Mutations in a minibinder against a Clostridium isochorismatase family protein

A tyrosine on a loop marks the binding site on this Clostridium isochorismatase family protein, beside a largely hydrophobic helical surface. The binder is a 63-residue miniprotein that meets the site with its second and third helices. All structures and outcomes described here are model-based predictions, and none has been tested experimentally.

Target sequence: MRALLVLDMQKYILGQKDFGEEKDKIKNLIHIFREKGEIVIFTRHIETIKESPFNKNNNSSEIHEEFNNLYDYVIEKTTLSAFYKTNLEKVLKAENIDELIVTGFNTEYCCMFTSIAAFDRGYNVTFIQDATGTVNSGEIYGVKGIDIKNFLGSIMSLSNAIKVLGYDEFLNKQK

Starting binder sequence: MKEIIRLIYKEFPDSVEPHFLVRLAQFFDKKAKEEGDKEAYLMAKFIINVLRRVYERHREKNS

Modelled complex:
């Protein structure tokens, strides 16, 4: 069985830029999975520092309301890995999941780290690079002008550990 | 690059994800040096700078 993992669709993150393309792709993937009776799991990144936009009591840390009723589970996490000290693996085992389709935010942070964590735990991982997004630019990583989604997809594909697909490529394989 | 790798292993001695990324960065850095591959150099640089920011945020949370 496979599950769609949708990372950190939170108000603070989604408010930083126009992520309409990424959100549209993710909503369509959610529709496809739920039409097939397949599980959709969201994560919510939270922090304990009161001033943090990710503080659990801050409205900005909430999953954006446009995704209300679009998930079967929400996993709260405090690190870049959705597995670290969370109930994610308990849910995956209860639902007999052995394949994860990774989407959400940020491409080079939670998406990448969670994909590595899933691989190390024996899951089949597909990273849908353009169904991820990031608030960051190449400049902060010393690589000016890169498309982080495509660049990270290339890096992960060359790892030989994680399957990387584009959104259109993934859709074509769904029939 | 050597300094951040040492700090990552010191700060995250048992964490799979940072260690996996260190190995990828080292692979691309070696490829860049031995083959003159500019894209591999940029991949190594990108990974190392992601790890640097992860380390800095972790240190701030624990200081």
């Amino acid at each position: 069985m496979r599950a769609l993992l949708v990372l950190d669709m939170q108000k603070y993150i989604l408010g930083q830029k126009d992520f309409g393309e990424e959100k549209d792709k993710i909503k369509n993937l959610i529709h496809i999975f739920r039409e097939k009776g397949e599980i959709v799991i969201f994560t919510r990144h939270i922090e304990t520092i009161k001033e943090s936009p990710f503080n659990k009591n801050n409205n900005s840390s909430e999953i954006h309301e446009e995704f209300n009723n679009l998930y079967d589970y929400v996993i709260e996490k405090t690190t870049l890995s959705a597995f670290y000290k969370t109930n994610l693996e308990k849910v995956l085992k209860a639902e007999n999941i052995d394949e994860l389709i990774v989407t959400g935010f940020n491409t080079e942070y939670c998406c990448m780290f969670t994909s590595i964590a899933a691989f190390d735990r024996g899951y089949n991982v597909t990273f849908i690079q353009d169904a991820t997004g990031t608030v960051n630019s190449g400049e902060i990583y010393g690589v000016k002008g890169i498309d982080i989604k495509n660049f990270l997809g290339s890096i992960m594909s060359l790892s030989n550990a994680i399957k990387v697909l584009g959104y259109d490529e993934f859709l074509n394989k769904q029939k | 690059m050597k300094e951040i790798i040492r700090l990552i292993y010191k700060e995250f001695p048992d964490s799979v994800e940072p260690h996996f990324l260190v190995r990828l960065a080292q692979f691309f850095d070696k490829k860049a040096k031995e083959e003159g591959d500019k894209e591999a150099y940029l991949m190594a640089k990108f990974i190392i700078n992601v790890l640097r920011r992860v380390y800095e945020r972790h240190r701030e949370k624990n200081s």

Mutations are always in the binder, and each mutant is compared with the parent sequence, meaning the best design at that point.

The F28W mutant is predicted to bind far more loosely than the parent sequence. In helix 2, F28 rests against target I155 and L158, whereas the mutant cannot be placed reliably on the target. The larger indole may not fit, and F28 stays.

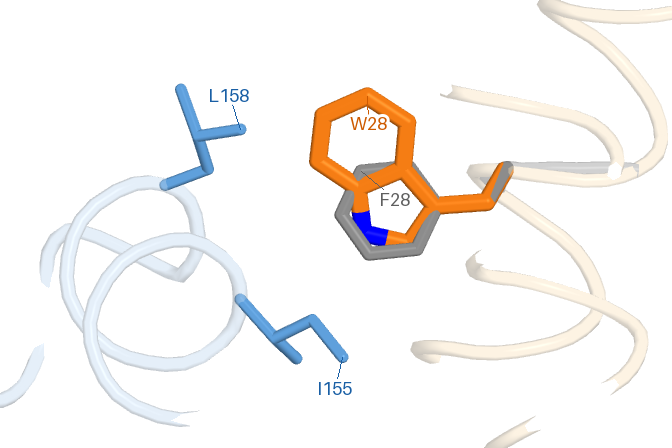
F28W laid onto the parent pose near target I155 and L158, with the old side chain gray, the new one orange and target residues blue. Each close-up shows one of several predicted models, with close polar atoms joined by dashes; the text follows the consensus of the predictions, so the two can differ.

With N49W, predicted binding comes out much weaker. N49, in helix 3, lies against the target's loop tyrosine, Y141, and hydrogen-bonds to its backbone. The mutant has no dependable bound arrangement, perhaps because tryptophan cannot reproduce that compact polar contact. N49 is retained.

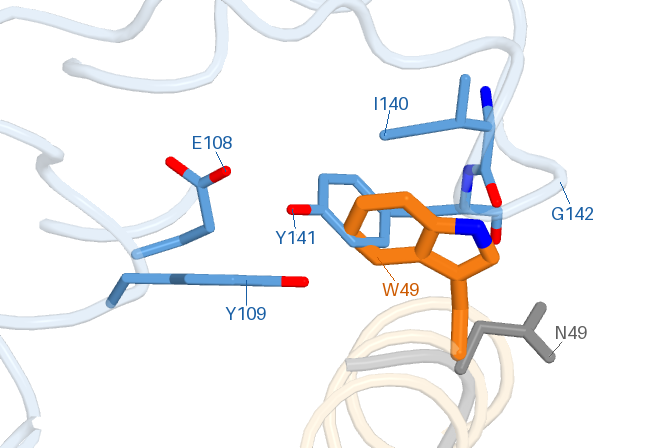
N49W laid onto the parent pose near target I140, Y141 and G142.

For R6K, the computed result is a large gain in binding over the parent sequence. Neither arginine nor lysine at this helix 1 position touches the target consistently, so the contacts do not explain the gain. R6K is carried forward.

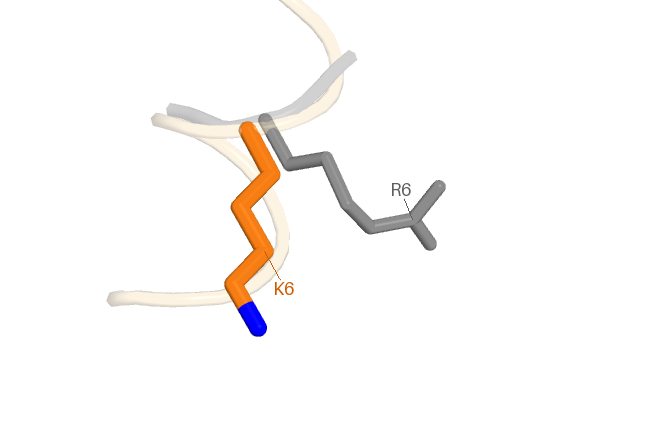
R6K, with no target residue close enough to be drawn.

Assessed next is V50I, whose predicted binding is weaker than the parent's. In helix 3, V50 contacts target E108, Y109 and Y141. Isoleucine reaches M112 but leaves Y109, and binder F46 loses target E108. The extra carbon may shift the local packing in this background, and the mutation is set aside.

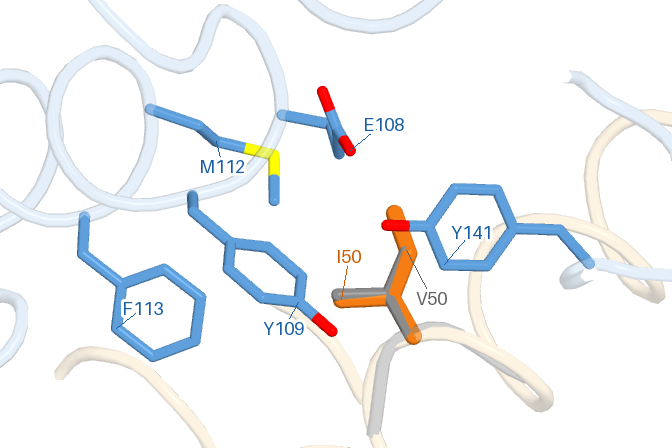
V50I beside target E108, Y109, M112 and Y141.

If we introduce L24H, the model predicts much looser binding. L24, in helix 2, sits against target S159, which histidine only grazes, and binder V50 loses target Y109. A flat, polar ring is probably a poor substitute for leucine on this mostly nonpolar face. L24 stays.

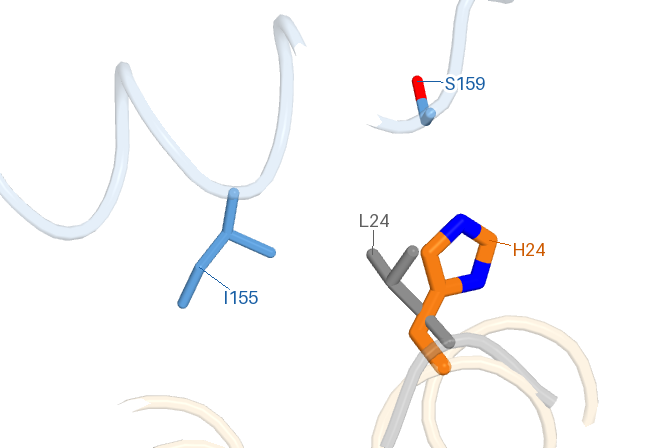
L24H beside target I155 and S159.

With R52I in place, predicted binding is stronger than for the parent sequence. Neither side chain at this helix 3 position holds a contact with the target, but nearby V54 now meets target Y109. The benefit may be indirect, through the way the helix settles. R52I is carried forward.

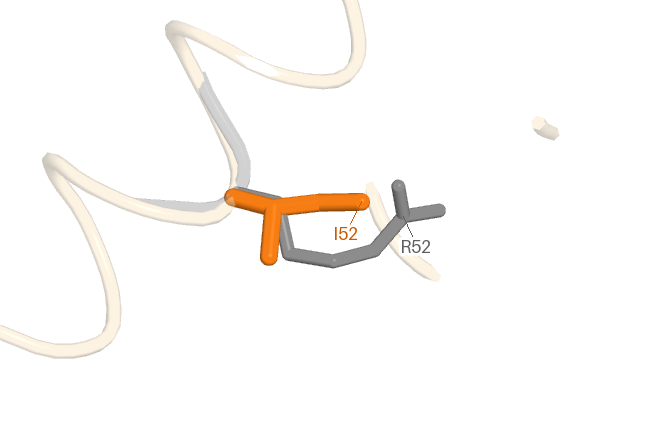
R52I, with no target residue near enough to be shown.

The mutant combining P18H, Q26E and V50I is predicted to bind more tightly than the parent sequence. In helix 2, H18 keeps proline's contact with target F113, and position 26 stays clear of the target. I50 now adds target M112 while retaining E108, Y109 and Y141. Binder L24, L42 and K61 gain target I155, F151 and E47, respectively, while binder M43 loses S154 and F46 loses E108. No single mutation can be credited, especially as V50I alone was unfavorable in an earlier background. All three are carried forward.

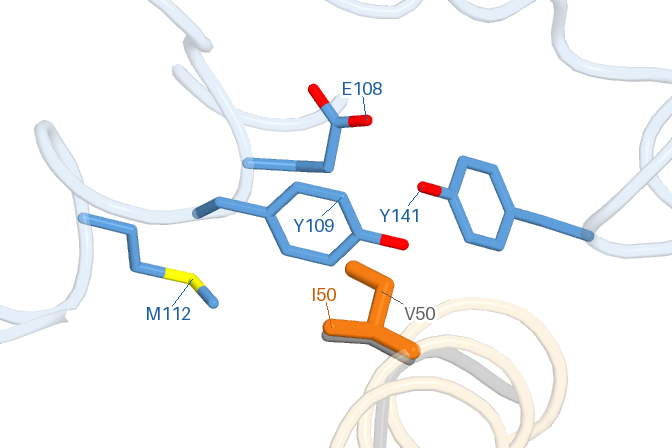
V50I in the combined mutant, beside target E108, Y109, M112 and Y141.

With F20Y, modelled binding comes out weaker. F20, in helix 2, covers target I116, S159 and A161. Tyrosine keeps I116 and hydrogen-bonds to S159 but gives up A161, while binder L24 loses target I155 and S159. The new hydrogen bond apparently does not repay the disturbed packing, even with binder F28 gaining target I155. F20 stays.

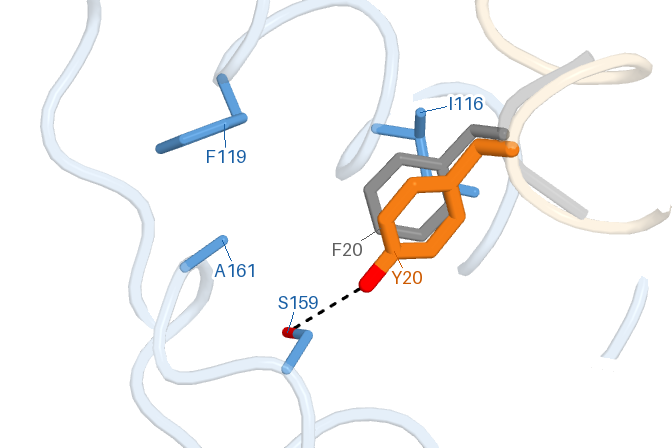
F20Y beside target I116, F119, S159 and A161.

For V16I, F20W and L42Y together, the prediction is a large loss of binding. I16, in helix 2, still meets target D120, but W20 loses A161, Y42 in helix 3 keeps V143 without F151, and binder L24 leaves target S159. Larger side chains may sit poorly here, although their effects cannot be separated. None is kept.

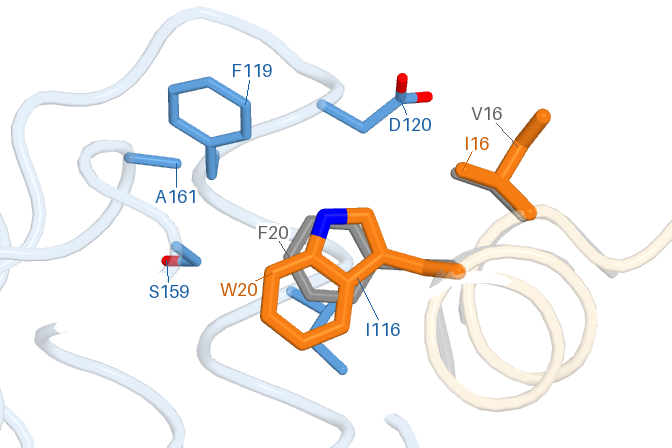
F20W and V16I beside target I116, F119, D120, S159 and A161.

Assessed here is the L21Y mutant, whose computed binding is much weaker than the parent's. L21, in helix 2, nestles among target M112, F113 and I116. Tyrosine hydrogen-bonds to the target's E108 backbone but loses I116. Despite gains elsewhere, binder E17 loses target A117 and F20 loses S159 and A161, suggesting that the ring displaces this part of the helix. L21 is retained.

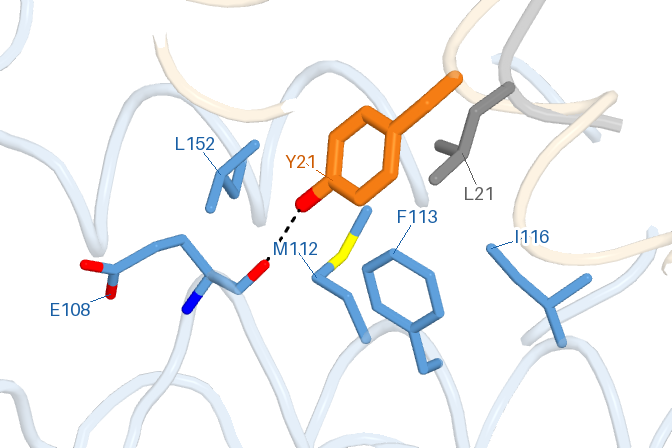
L21Y beside target E108, M112, F113 and I116.

If we introduce E17A, we expect looser binding. E17, in helix 2, lies along target F113, I116 and A117, and alanine no longer reaches A117. Glutamate forms no salt bridge here, so its value may lie in its length and packing. E17 stays.

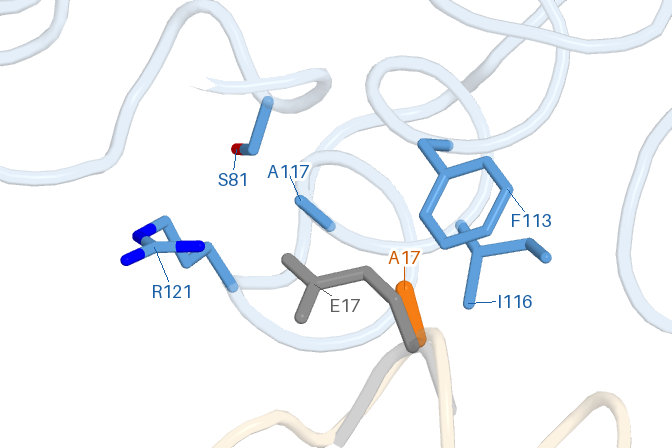
E17A beside target F113, I116, A117 and R121.

With K61Y in place, predicted binding is about the same as for the parent sequence. At the end of helix 3, K61 touches target E47 and I49 and forms a salt bridge with E47. Tyrosine keeps the packing without the charge pair, and binder F28 gains target I155. The salt bridge seems dispensable, but with no gain the parent is unchanged.

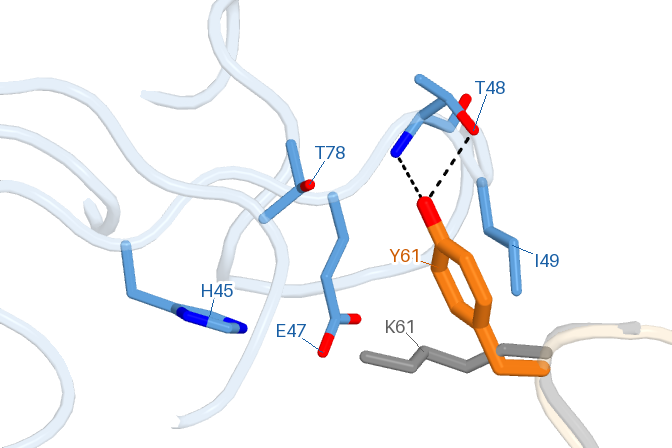
K61Y beside target H45, E47, I49 and T78.

The H18L mutant is expected to bind far more loosely than the parent sequence. Leucine still touches target F113, but binder V54 loses target L80 and F113, and L24 loses I155. Position 18 may therefore influence how both helices sit on the target. H18 is retained.

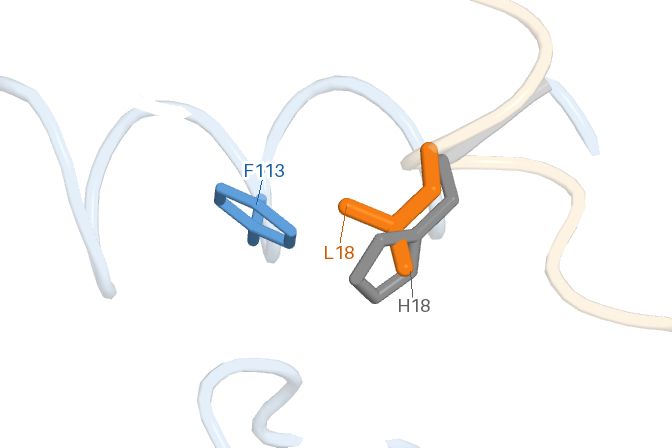
H18L beside target F113.

With L24V, I50V and E60D, computed binding comes out much weaker. V24 exchanges target S159 for L158, V50 no longer reaches M112, and position 60 in helix 3 remains without a lasting contact. Binder F27 and K45 gain target L158 and V143, while F20 loses A161 and M43 loses L158. Shortening the interface side chains may loosen the fit, but no one mutation is isolated. All are discarded.

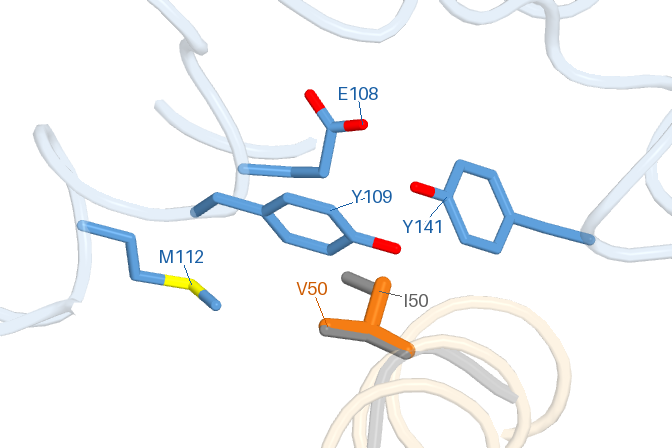
I50V in the combined mutant, beside target E108, Y109, M112 and Y141.

For L21M, M43R and I50Y together, the predicted result is a large loss of binding. The model finds no convincing complex. In the parent, M43 of helix 3 lies on target F151, I155 and L158, a poor setting for a charge, and tyrosine may crowd the space I50 fills. Any of the three could contribute, and none is kept.

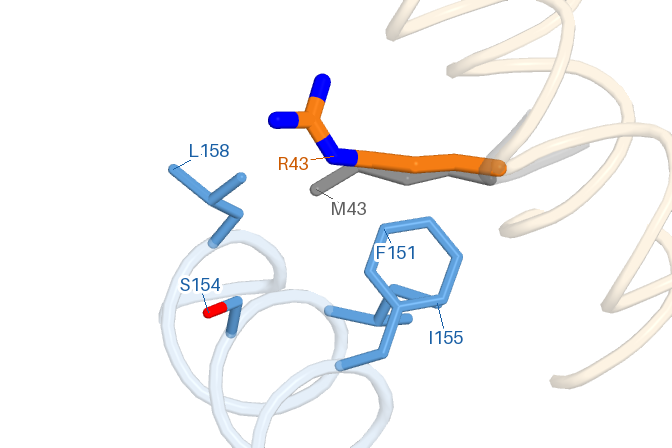
M43R laid onto the parent pose near target F151, S154, I155 and L158.

Assessed on its own, F20L has much weaker predicted binding than the parent sequence. Leucine keeps only target I116, while binder E17 loses target A117 and L24 loses I155 and S159. Tyrosine, tryptophan and leucine mutants all lose the contact with A161, which suggests that this spot suits the particular shape of phenylalanine. F20 stays.

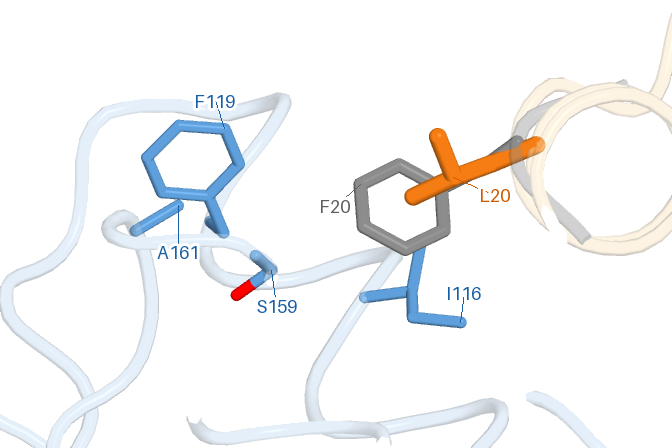
F20L beside target I116, F119, S159 and A161.

If we introduce K45H, F46S and R57V, all in helix 3, we expect much looser binding. No reliable bound structure emerges. In the parent, K45 hydrogen-bonds to the target's G142 backbone, F46 sits among target Y141, V143, I148, F151, L152 and I155, and R57 has no persistent contact. Emptying that hydrophobic pocket with serine is a plausible cause, though it is not tested alone. The mutations are dropped.

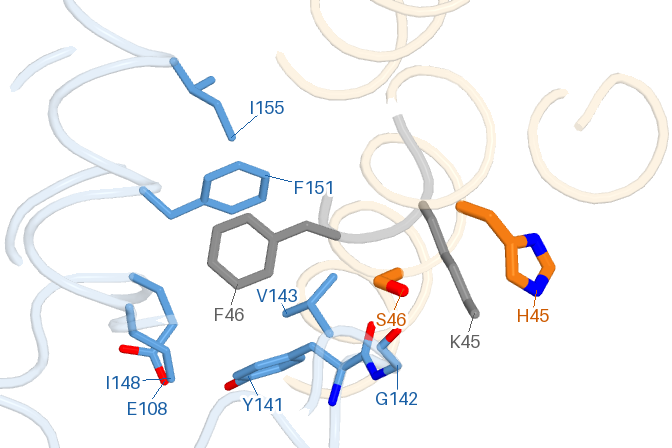
F46S and K45H laid onto the parent pose near target Y141, G142, V143, I148, F151 and I155.

With L21F in place, modelled binding is much weaker. Phenylalanine keeps target M112, F113 and I116 and adds M156, yet binder E17 loses target A117, as it does with L21Y. Both aromatic rings seem too bulky here, whatever new contacts they make. L21 stays.

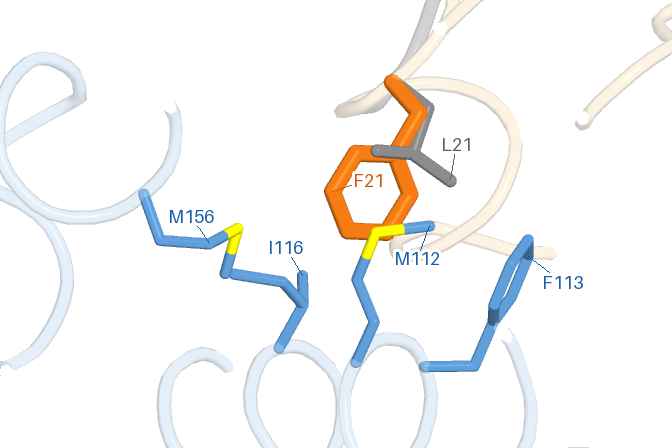
L21F beside target M112, F113, I116 and M156.

The M43L mutant is predicted to bind far more loosely than the parent sequence. Leucine holds target F151 and I155 but misses L158, while binder F20 loses target A161 and L24 loses S159. Methionine's longer, flexible chain may span this patch better, and M43 is retained.

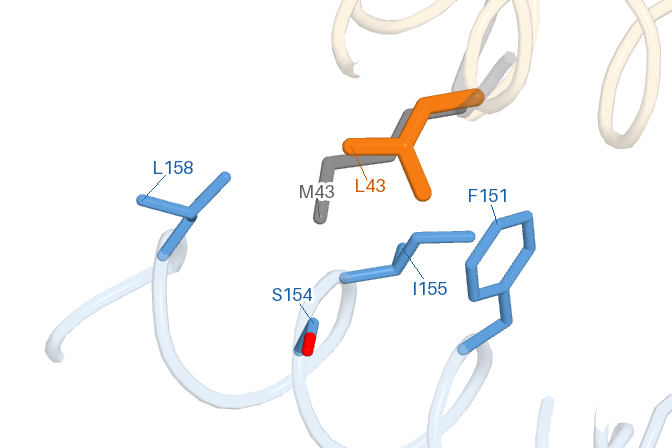
M43L beside target F151, S154, I155 and L158.

The best design overall carries R6K, P18H, Q26E, V50I and R52I. It is predicted to bind far better than the starting design, and its interface is modelled with confidence.

Final binder sequence: MKEIIKLIYKEFPDSVEHHFLVRLAEFFDKKAKEEGDKEAYLMAKFIINILIRVYERHREKNS

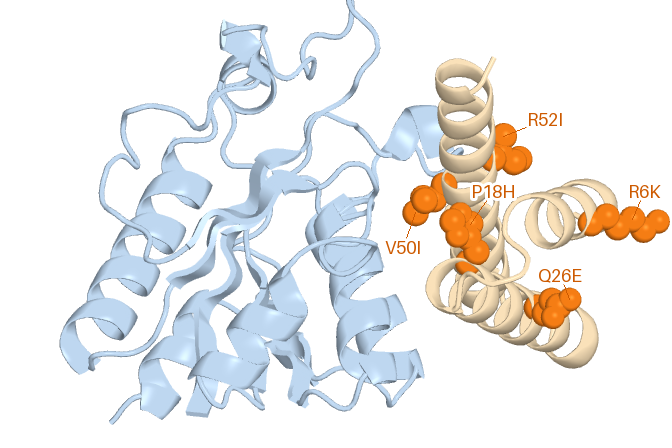
The whole final complex, with the target pale blue, the binder pale orange and side chains that differ from the start as orange spheres.

The predictions favor closely fitted nonpolar side chains on the target's helices. In binder helix 2, these are phenylalanine at 20 over target I116, S159 and A161, leucine at 21 among M112, F113 and I116, leucine at 24 by S159, and phenylalanine at 28 by L158. Around target F113, glutamate is preferred to alanine at binder position 17, and histidine to leucine at 18. In helix 3, methionine at 43 spans target F151, I155 and L158, and phenylalanine at 46 fills the adjoining pocket, though its role is inferred from contacts and a combined mutant. Isoleucine at 50 suits the final background but is not a gain everywhere.

Along the target's Y141 loop, the models retain backbone hydrogen bonds from binder K45, N49 and R53, while position 61 accepts lysine or tyrosine. They disfavor aromatic rings at 21, tryptophan at 28 or 49, histidine at 24, and leucine at 20 or 43. An added hydrogen bond or contact does not ensure better predicted binding when neighboring packing suffers, and positions away from the target, such as 6 and 52, also deserve attention.